Engineer: The target is a DUF2694 domain-containing protein from Mycobacterium, possibly a single domain: MQTQTESPTYVESSRDGAVMVEIDSDGLVQRVQIEPEVNAEWTAEVLAERLFHLYTLAVMRARCDHLKRMNEAGADLPPSDAWPSQEQVAAYRARWVTF

The starting binder is a nanobody, numbered sequentially rather than by an antibody scheme: QVQLQESGGGLVQAGGSLRLSCAASGSNFIFVIMGWYRQAPGKEREFVATIFQTGTALYADSVKGRFTISRDNAKNTVYLQMNSLKPEDTAVYYCAVYAVSRSPIVLPYRYWGQGTQVTVSS

The two are predicted to dock like this:
Amino acid sequence: MQTQTESPTYVESSRDGAVMVEIDSDGLVQRVQIEPEVNAEWTAEVLAERLFHLYTLAVMRARCDHLKRMNEAGADLPPSDAWPSQEQVAAYRARWVTF
Amino acid sequence: QVQLQESGGGLVQAGGSLRLSCAASGSNFIFVIMGWYRQAPGKEREFVATIFQTGTALYADSVKGRFTISRDNAKNTVYLQMNSLKPEDTAVYYCAVYAVSRSPIVLPYRYWGQGTQVTVSS
């Protein structure tokens, strides 16, 4: 069993990588990266909304992985709003993270 | 659920300054993006500024250089320092937050405060 030194991080970005959000497994933001050309292309309001979609998707992935680990350890929990399935993660990405 | 309490509005002379505050509360919430919108009578609500949990800030072009957004993560409070105020800044200012519940996760949701009046006289 590995020693506990650091939780995994989750990264989500725009298609071209110009905008990126990185979180820890608890949903705390570690890093936000915005390339300069985005400020000329997106309004600040659009950018804020898109950053929140990237953040939300990253959180869903973290919780999906956590559910998987709990079930591998025998918890036998179904997917829920708090513990999304891989299908729910993919659906959110397809609906909201289209940039 | 999420509660937002705005303060700091009032009447000020053109060229003056005001500082708005908005305290966010709600058990099991992370307040990811906090910010301000404003609405003048007969106009649509417009974006003013937001600040990310890390301190990254975004501003509408109309307020860049005059307004500064900041936040205190320990208090879940966002501030808007408004300098060099103009009559066209007269509006009701609304605190807005994007927040995620720690349990359960809900779809992206923007929560609104009640608004605080800012009036800039010429």
């Amino acid at each position: 069993m590995q020693t506990q030194t650091e939780s995994p991080t989750y990264v989500e970005s725009s298609r071209d990588g110009a905008v990126m959000v990185e979180i820890d497994s608890d949903g705390l933001v570690q890093r936000v990266q915005i390339e300069p050309e985005v400020n000329a292309e997106w309004t600040a309001e659009v950018l804020a909304e898109r950053l929140f979609h990237l953040y939300t998707l990253a959180v869903m992935r973290a919780r999906c992985d956590h559910l998987k680990r709990m079930n591998e350890a025998g918890a036998d929990l179904p997917p829920s709003d708090a513990w999304p399935s891989q299908e729910q993660v993919a659906a959110y990405r397809a609906r909201w993270v289209t940039f | 659920q999420v509660q937002l309490q705005e303060s700091g509005g009032g009447l000020v002379q053109a060229g003056g300054s005001l500082r708005l505050s908005c305290a966010a509360s709600g058990s099991n919430f992370i307040f990811v993006i906090m910010g301000w919108y404003r609405q003048a009578p007969g106009k649509e609500r417009e974006f003013v500024a937001t600040i990310f949990q890390t301190g990254t800030a975004l501003y509408a072009d109309s307020v860049k250089g005059r307004f500064t957004i900041s936040r205190d993560n320990a208090k879940n409070t966002v501030y808007l320092q408004m300098n060099s105020l103009k009559p066209e800044d007269t509006a009701v200012y609304y605190c807005a937050v994007y927040a995620v519940s720690r349990s359960p996760i809900v779809l992206p949701y923007r929560y609104w405060g009640q608004g605080t009046q800012v009036t800039v006289s010429s």

What is the site like?

Analyst: Target helices carry A44 to R63, with acidic E45 and E49 near aromatic F52 and Y55. Beside them lie V29 in a loop and V32 in a strand. All structures and binding effects here come from computation, not measurement. Each mutant is compared with the parent, the best binder so far.

Engineer: In CDR2, binder Q53 touches target V29 and hydrogen-bonds to its backbone. Is Q53K expected to increase affinity?

Analyst: No; a large decrease is expected. No reliable binding pose emerges. Lysine probably cannot reproduce the amide's hydrogen bonding, and it brings charge against a nonpolar residue.

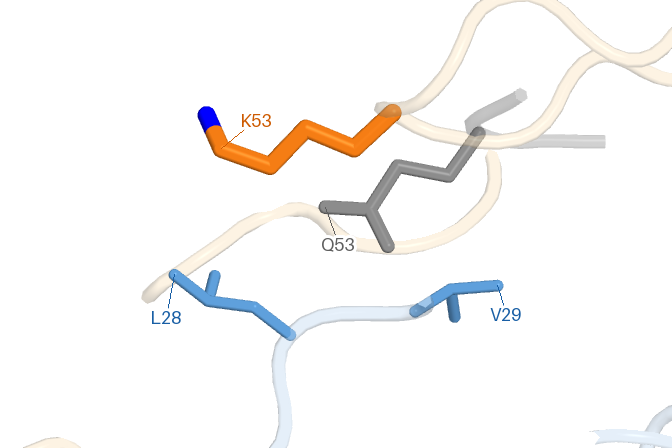
Binder Q53K near target L28 and V29, with the old side chain gray, the new one orange and target residues blue. Here and below, any dashes link polar atoms that lie close in one sampled model; the text counts only contacts that most of the models share.

Engineer: I33, in CDR1, rests against target F52. Is I33Y likely to make the binder stickier?

Analyst: No, likely far less sticky. The complex cannot be modelled with confidence, perhaps because tyrosine is too bulky here.

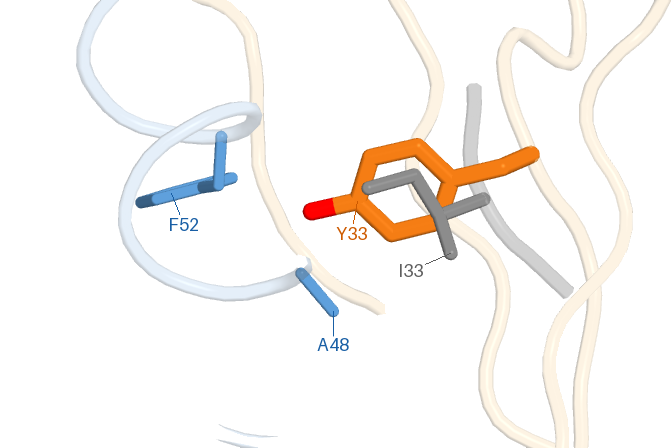
Binder I33Y beside target A48 and F52.

Engineer: At that same contact, would I33L be expected to raise or lower binding?

Analyst: Raise it, most likely. Leucine still meets target F52, so the contacts don't explain the gain, though its different branching may fit the ring better. I33L enters the parent.

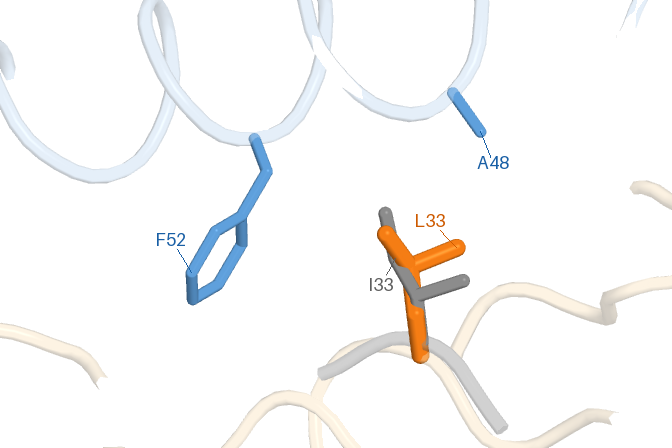
Binder I33L beside target A48 and F52.

Engineer: In CDR3, P104 grazes target A82, while P108 lies against target F52 and T56. Are P104V and P108L together expected to increase affinity?

Analyst: No; a decrease is expected. V104 only brushes target D81 and A82, and L108 keeps target F52 but loses T56. Removing the prolines may loosen the loop, but neither edit can be blamed individually.

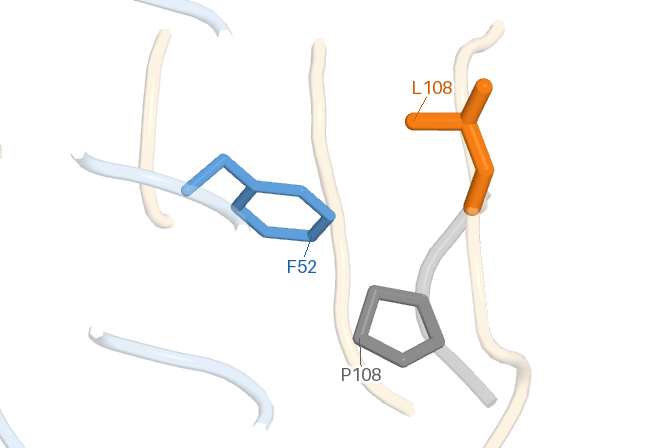
Binder P108L near target F52, with the old binder overlaid on the new pose.

Engineer: L58, in CDR2, sits on target L47 and A48. Is L58S likely to make the binder stickier?

Analyst: No, likely much less sticky, and no dependable pose remains. Small, polar serine presumably leaves that hydrophobic patch uncovered.

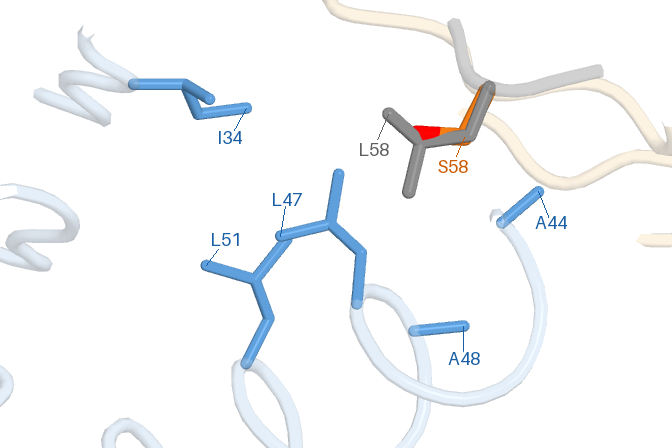
Binder L58S among target I34, A44, L47, A48 and L51.

Engineer: Besides that leucine, CDR3's Y98 contacts target F52, and R102 skims target L28 and R63. Would L58W, Y98P and R102G be expected to raise or lower binding?

Analyst: Lower it sharply, most likely. The binder has no convincing placement. Tryptophan could crowd the patch, or proline and glycine could disturb CDR3; their effects are inseparable here.

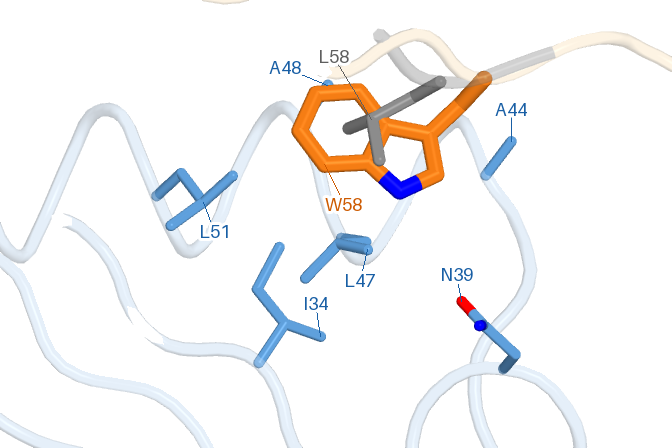
Binder L58W among target I34, N39, A44, L47, A48 and L51.

Engineer: CDR2's T54 touches target V29, Y98 touches target F52, and CDR3's V106 has no consistent partner. Are T54V, Y98R and V106P expected to increase affinity?

Analyst: Yes, an increase is expected. V54 contacts target V29 and Q30, R98 keeps target F52 while forming a salt bridge with E49, and P106 grazes target D81. Binder T56 also meets target V32. The charge pairing is a plausible contributor, but the credit is shared, and all three edits carry forward.

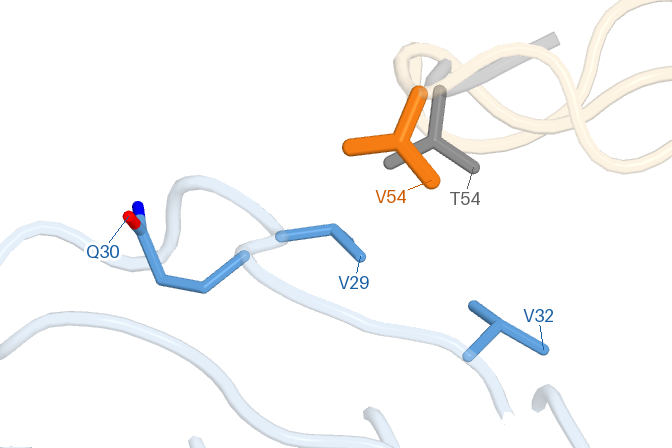
Binder T54V near target V29, Q30 and V32.

Engineer: With R98 now touching target E49 and F52, is R98T likely to make the binder stickier?

Analyst: No, likely far less sticky. Threonine still touches target F52, but the salt bridge disappears, as does binder Y37's hydrogen bond to target E45. Binder V32 and P108 lose target F52, with P108 shifting to Y55 and V59. Since the earlier tyrosine lacked a salt bridge too, reach may matter alongside charge.

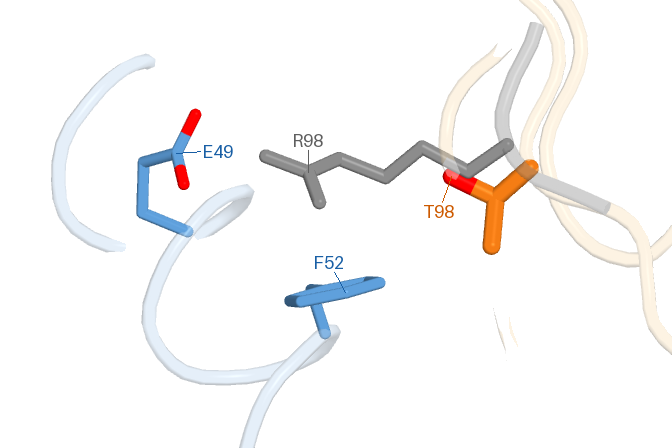
Binder R98T beside target E49 and F52.

Engineer: Binder V32, in CDR1, contacts target F52 and Y55, binder T56 contacts target V32, and CDR3's S103 brushes target R63. Would V32H, T56V and S103R be expected to raise or lower binding?

Analyst: Lower it greatly, most likely. H32 keeps both aromatic partners, V56 only skims target I34, and R103's backbone hydrogen-bonds to target R63. A polar histidine among the rings, or positive charge near R63, might be costly, but no edit is isolated.

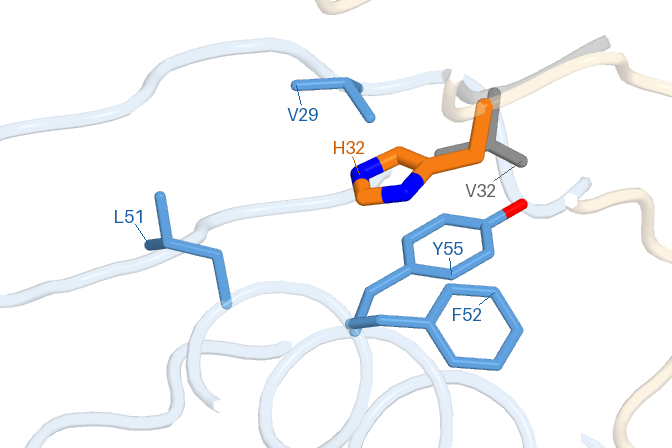
Binder V32H among target V29, L51, F52 and Y55.

Engineer: Y59, in CDR2, has only a glancing contact with target A44. Is Y59F expected to increase affinity?

Analyst: No; essentially no change is expected. Phenylalanine makes the same faint contact, so the hydroxyl seems dispensable. The parent keeps tyrosine.

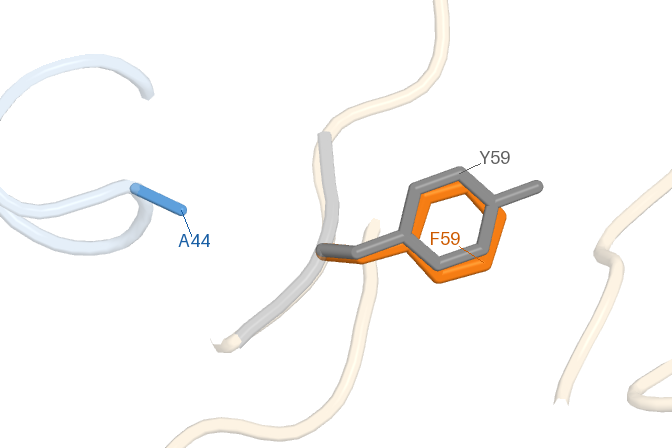
Binder Y59F near target A44.

Engineer: L33 lies against target F52. Is L33D likely to make the binder stickier?

Analyst: No, likely much less sticky. Aspartate hardly reaches the ring. Binder F52 loses target V32, and R98 loses its bridge to target E49. A short, charged side chain probably suits this nonpolar contact poorly.

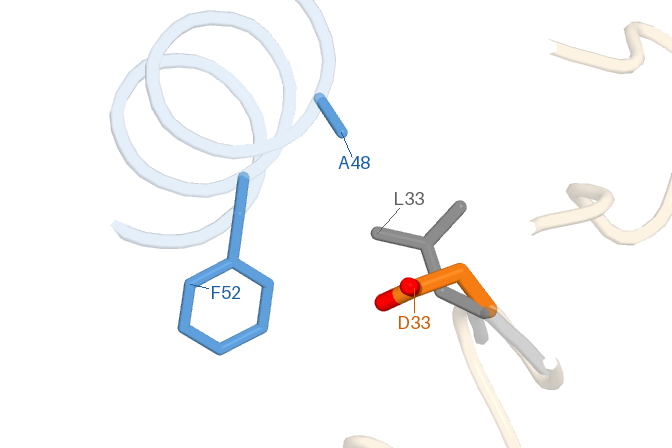
Binder L33D beside target A48 and F52.

Engineer: CDR1's F31 has no lasting target contact, and binder T56 touches target V32. Would F31L with T56V be expected to raise or lower binding?

Analyst: Raise it, most likely. L31 also lacks a steady partner, and V56 stays on target V32. Binder I30 gains target Y55, and binder F52 gains target V21 and V29. Replacing a hydroxyl with a methyl may suit the valine neighbor, while L31 may act indirectly. T56V also appeared in a much poorer mutant, so it earns no separate credit. Both edits join the parent.

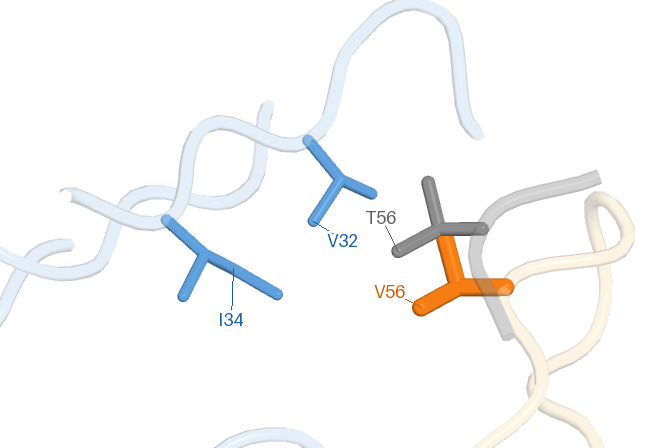
Binder T56V near target V32 and I34.

Engineer: R102 grazes target R63, and P108 now contacts target F52 and Y92. Are R102V and P108W expected to increase affinity?

Analyst: No; a decrease is expected. Both positions keep their partners, and binder I105 even gains a backbone hydrogen bond with target A82. The contacts don't account for the decline, though losing proline may again affect loop shape.

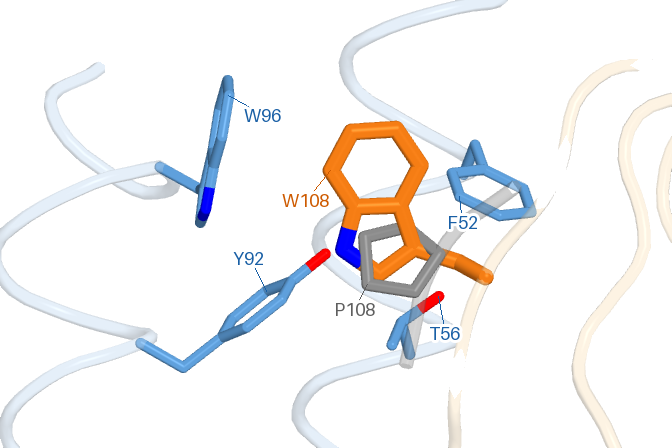
Binder P108W among target F52, T56, Y92 and W96.

Engineer: The binder's own F52, in CDR2, nestles among target V21, V29, V32, L51 and Y55. Is F52L likely to make it stickier?

Analyst: No, likely about unchanged. Yet leucine merely brushes target V32, binder L33 loses target F52, and binder Q53 loses a hydrogen bond to target Y55. Why those losses cost so little is unclear. The parent keeps phenylalanine.

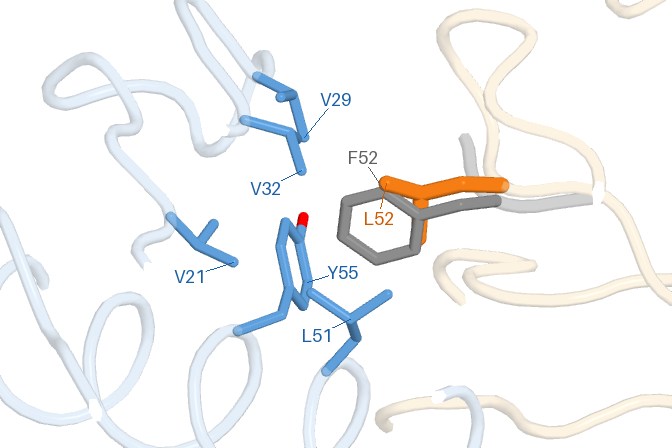
Binder F52L among target V21, V29, V32, L51 and Y55.

Engineer: L33 touches target A48 and F52, binder F52 occupies that same cluster, and R102 skims target R63. Would L33E, F52L and R102L be expected to raise or lower binding?

Analyst: Lower it steeply, most likely. E33 just grazes target A48, L52 contacts target L51, and L102's backbone hydrogen-bonds to target R63. Binder Q53 loses its hold on target V29 and Y55. Since F52L alone is predicted to be roughly neutral and L33D to fare badly, the acid is the leading suspect, though it isn't isolated.

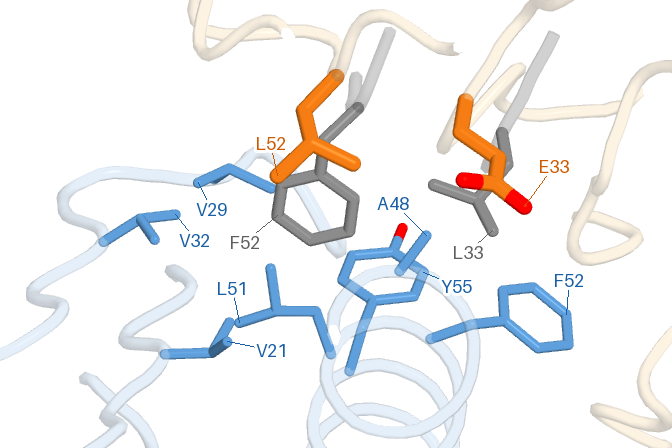
Binder F52L and L33E with target V21, V29, V32, A48, L51, F52 and Y55.

Engineer: L58 covers target L47 and A48. In CDR3, V100 contacts target F52 and T56, and P106 now contacts target V59, M60, R63 and P84. Are L58Y, V100N and P106R expected to increase affinity?

Analyst: No; a large decrease is expected. Y58 touches target I34, A44, L47 and L51, N100 hydrogen-bonds to target Y55 and R63, and R106 forms a salt bridge with target D81. However, the proline's packing is gone, and binder I30, L33 and Y37 lose their links to target Y55, A48 and E45, respectively. The new polar bonds apparently cannot repay the lost fit.

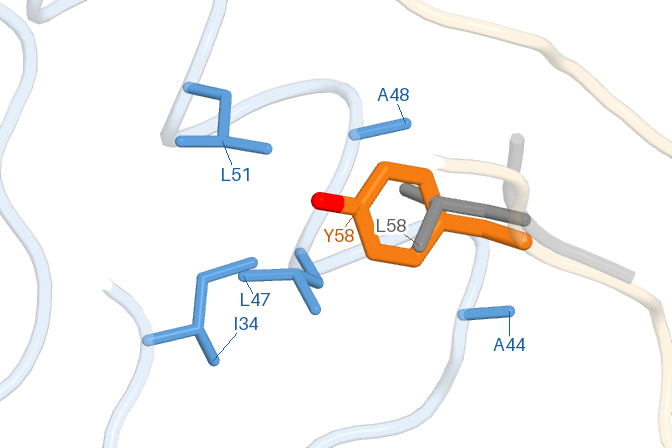
Binder L58Y among target I34, A44, L47, A48 and L51.

Engineer: CDR1's I30 leans on target Y55, and L58 on target L47 and A48. Are I30M and L58F likely to make the binder stickier?

Analyst: No, likely about unchanged. M30 adds target V59, F58 adds target I34, A44 and L51, and binder R102 gains a backbone hydrogen bond to target R63. Meanwhile binder F52 loses target V21, and Q53 loses its hydrogen bond to target V29. Gains and losses may cancel, and neither edit is kept.

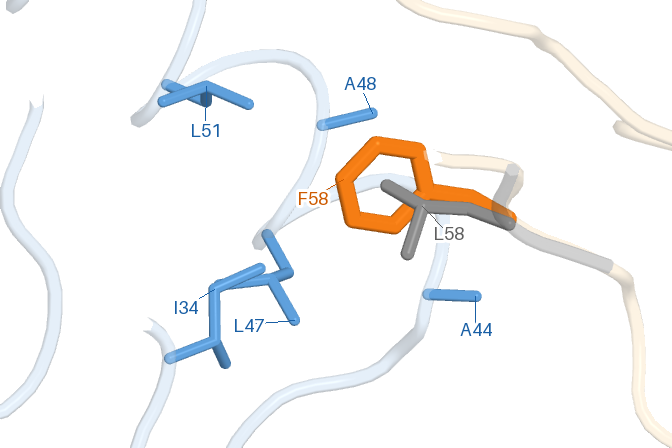
Binder L58F among target I34, A44, L47, A48 and L51.

Engineer: Which design is best overall?

Analyst: The one carrying F31L, I33L, T54V, T56V, Y98R and V106P. It has a confidently modelled interface and is predicted to bind far better than the start: QVQLQESGGGLVQAGGSLRLSCAASGSNFILVLMGWYRQAPGKEREFVATIFQVGVALYADSVKGRFTISRDNAKNTVYLQMNSLKPEDTAVYYCAVRAVSRSPIPLPYRYWGQGTQVTVSS

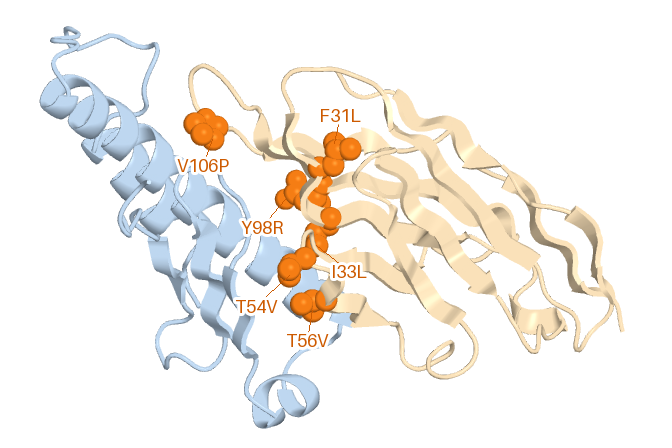
The final complex, with the target pale blue, the binder pale orange and side chains differing from the start as orange spheres.

Engineer: What does this target want from a binder?

Analyst: The predictions favor a close hydrophobic fit with well-placed polar partners. Target F52 and Y55 are central, covered between them by binder I30, V32, L33, V100 and P108, with leucine preferred at 33. Binder F52, V54 and V56 cover the nonpolar surface around target V29 and V32, although leucine is tolerated at 52. Position 58 favors leucine, or possibly phenylalanine, against target L47 and A48.

For polar contacts, the predictions favor binder Q53 at the backbone of target V29, Y37 at target E45, and R98 and R110 paired with target E49. They also lean toward keeping the CDR3 prolines, though these change only alongside other edits. They argue against acids or tyrosine at 33, lysine at 53, serine at 58, threonine at 98, and trading established packing for extra polar bonds.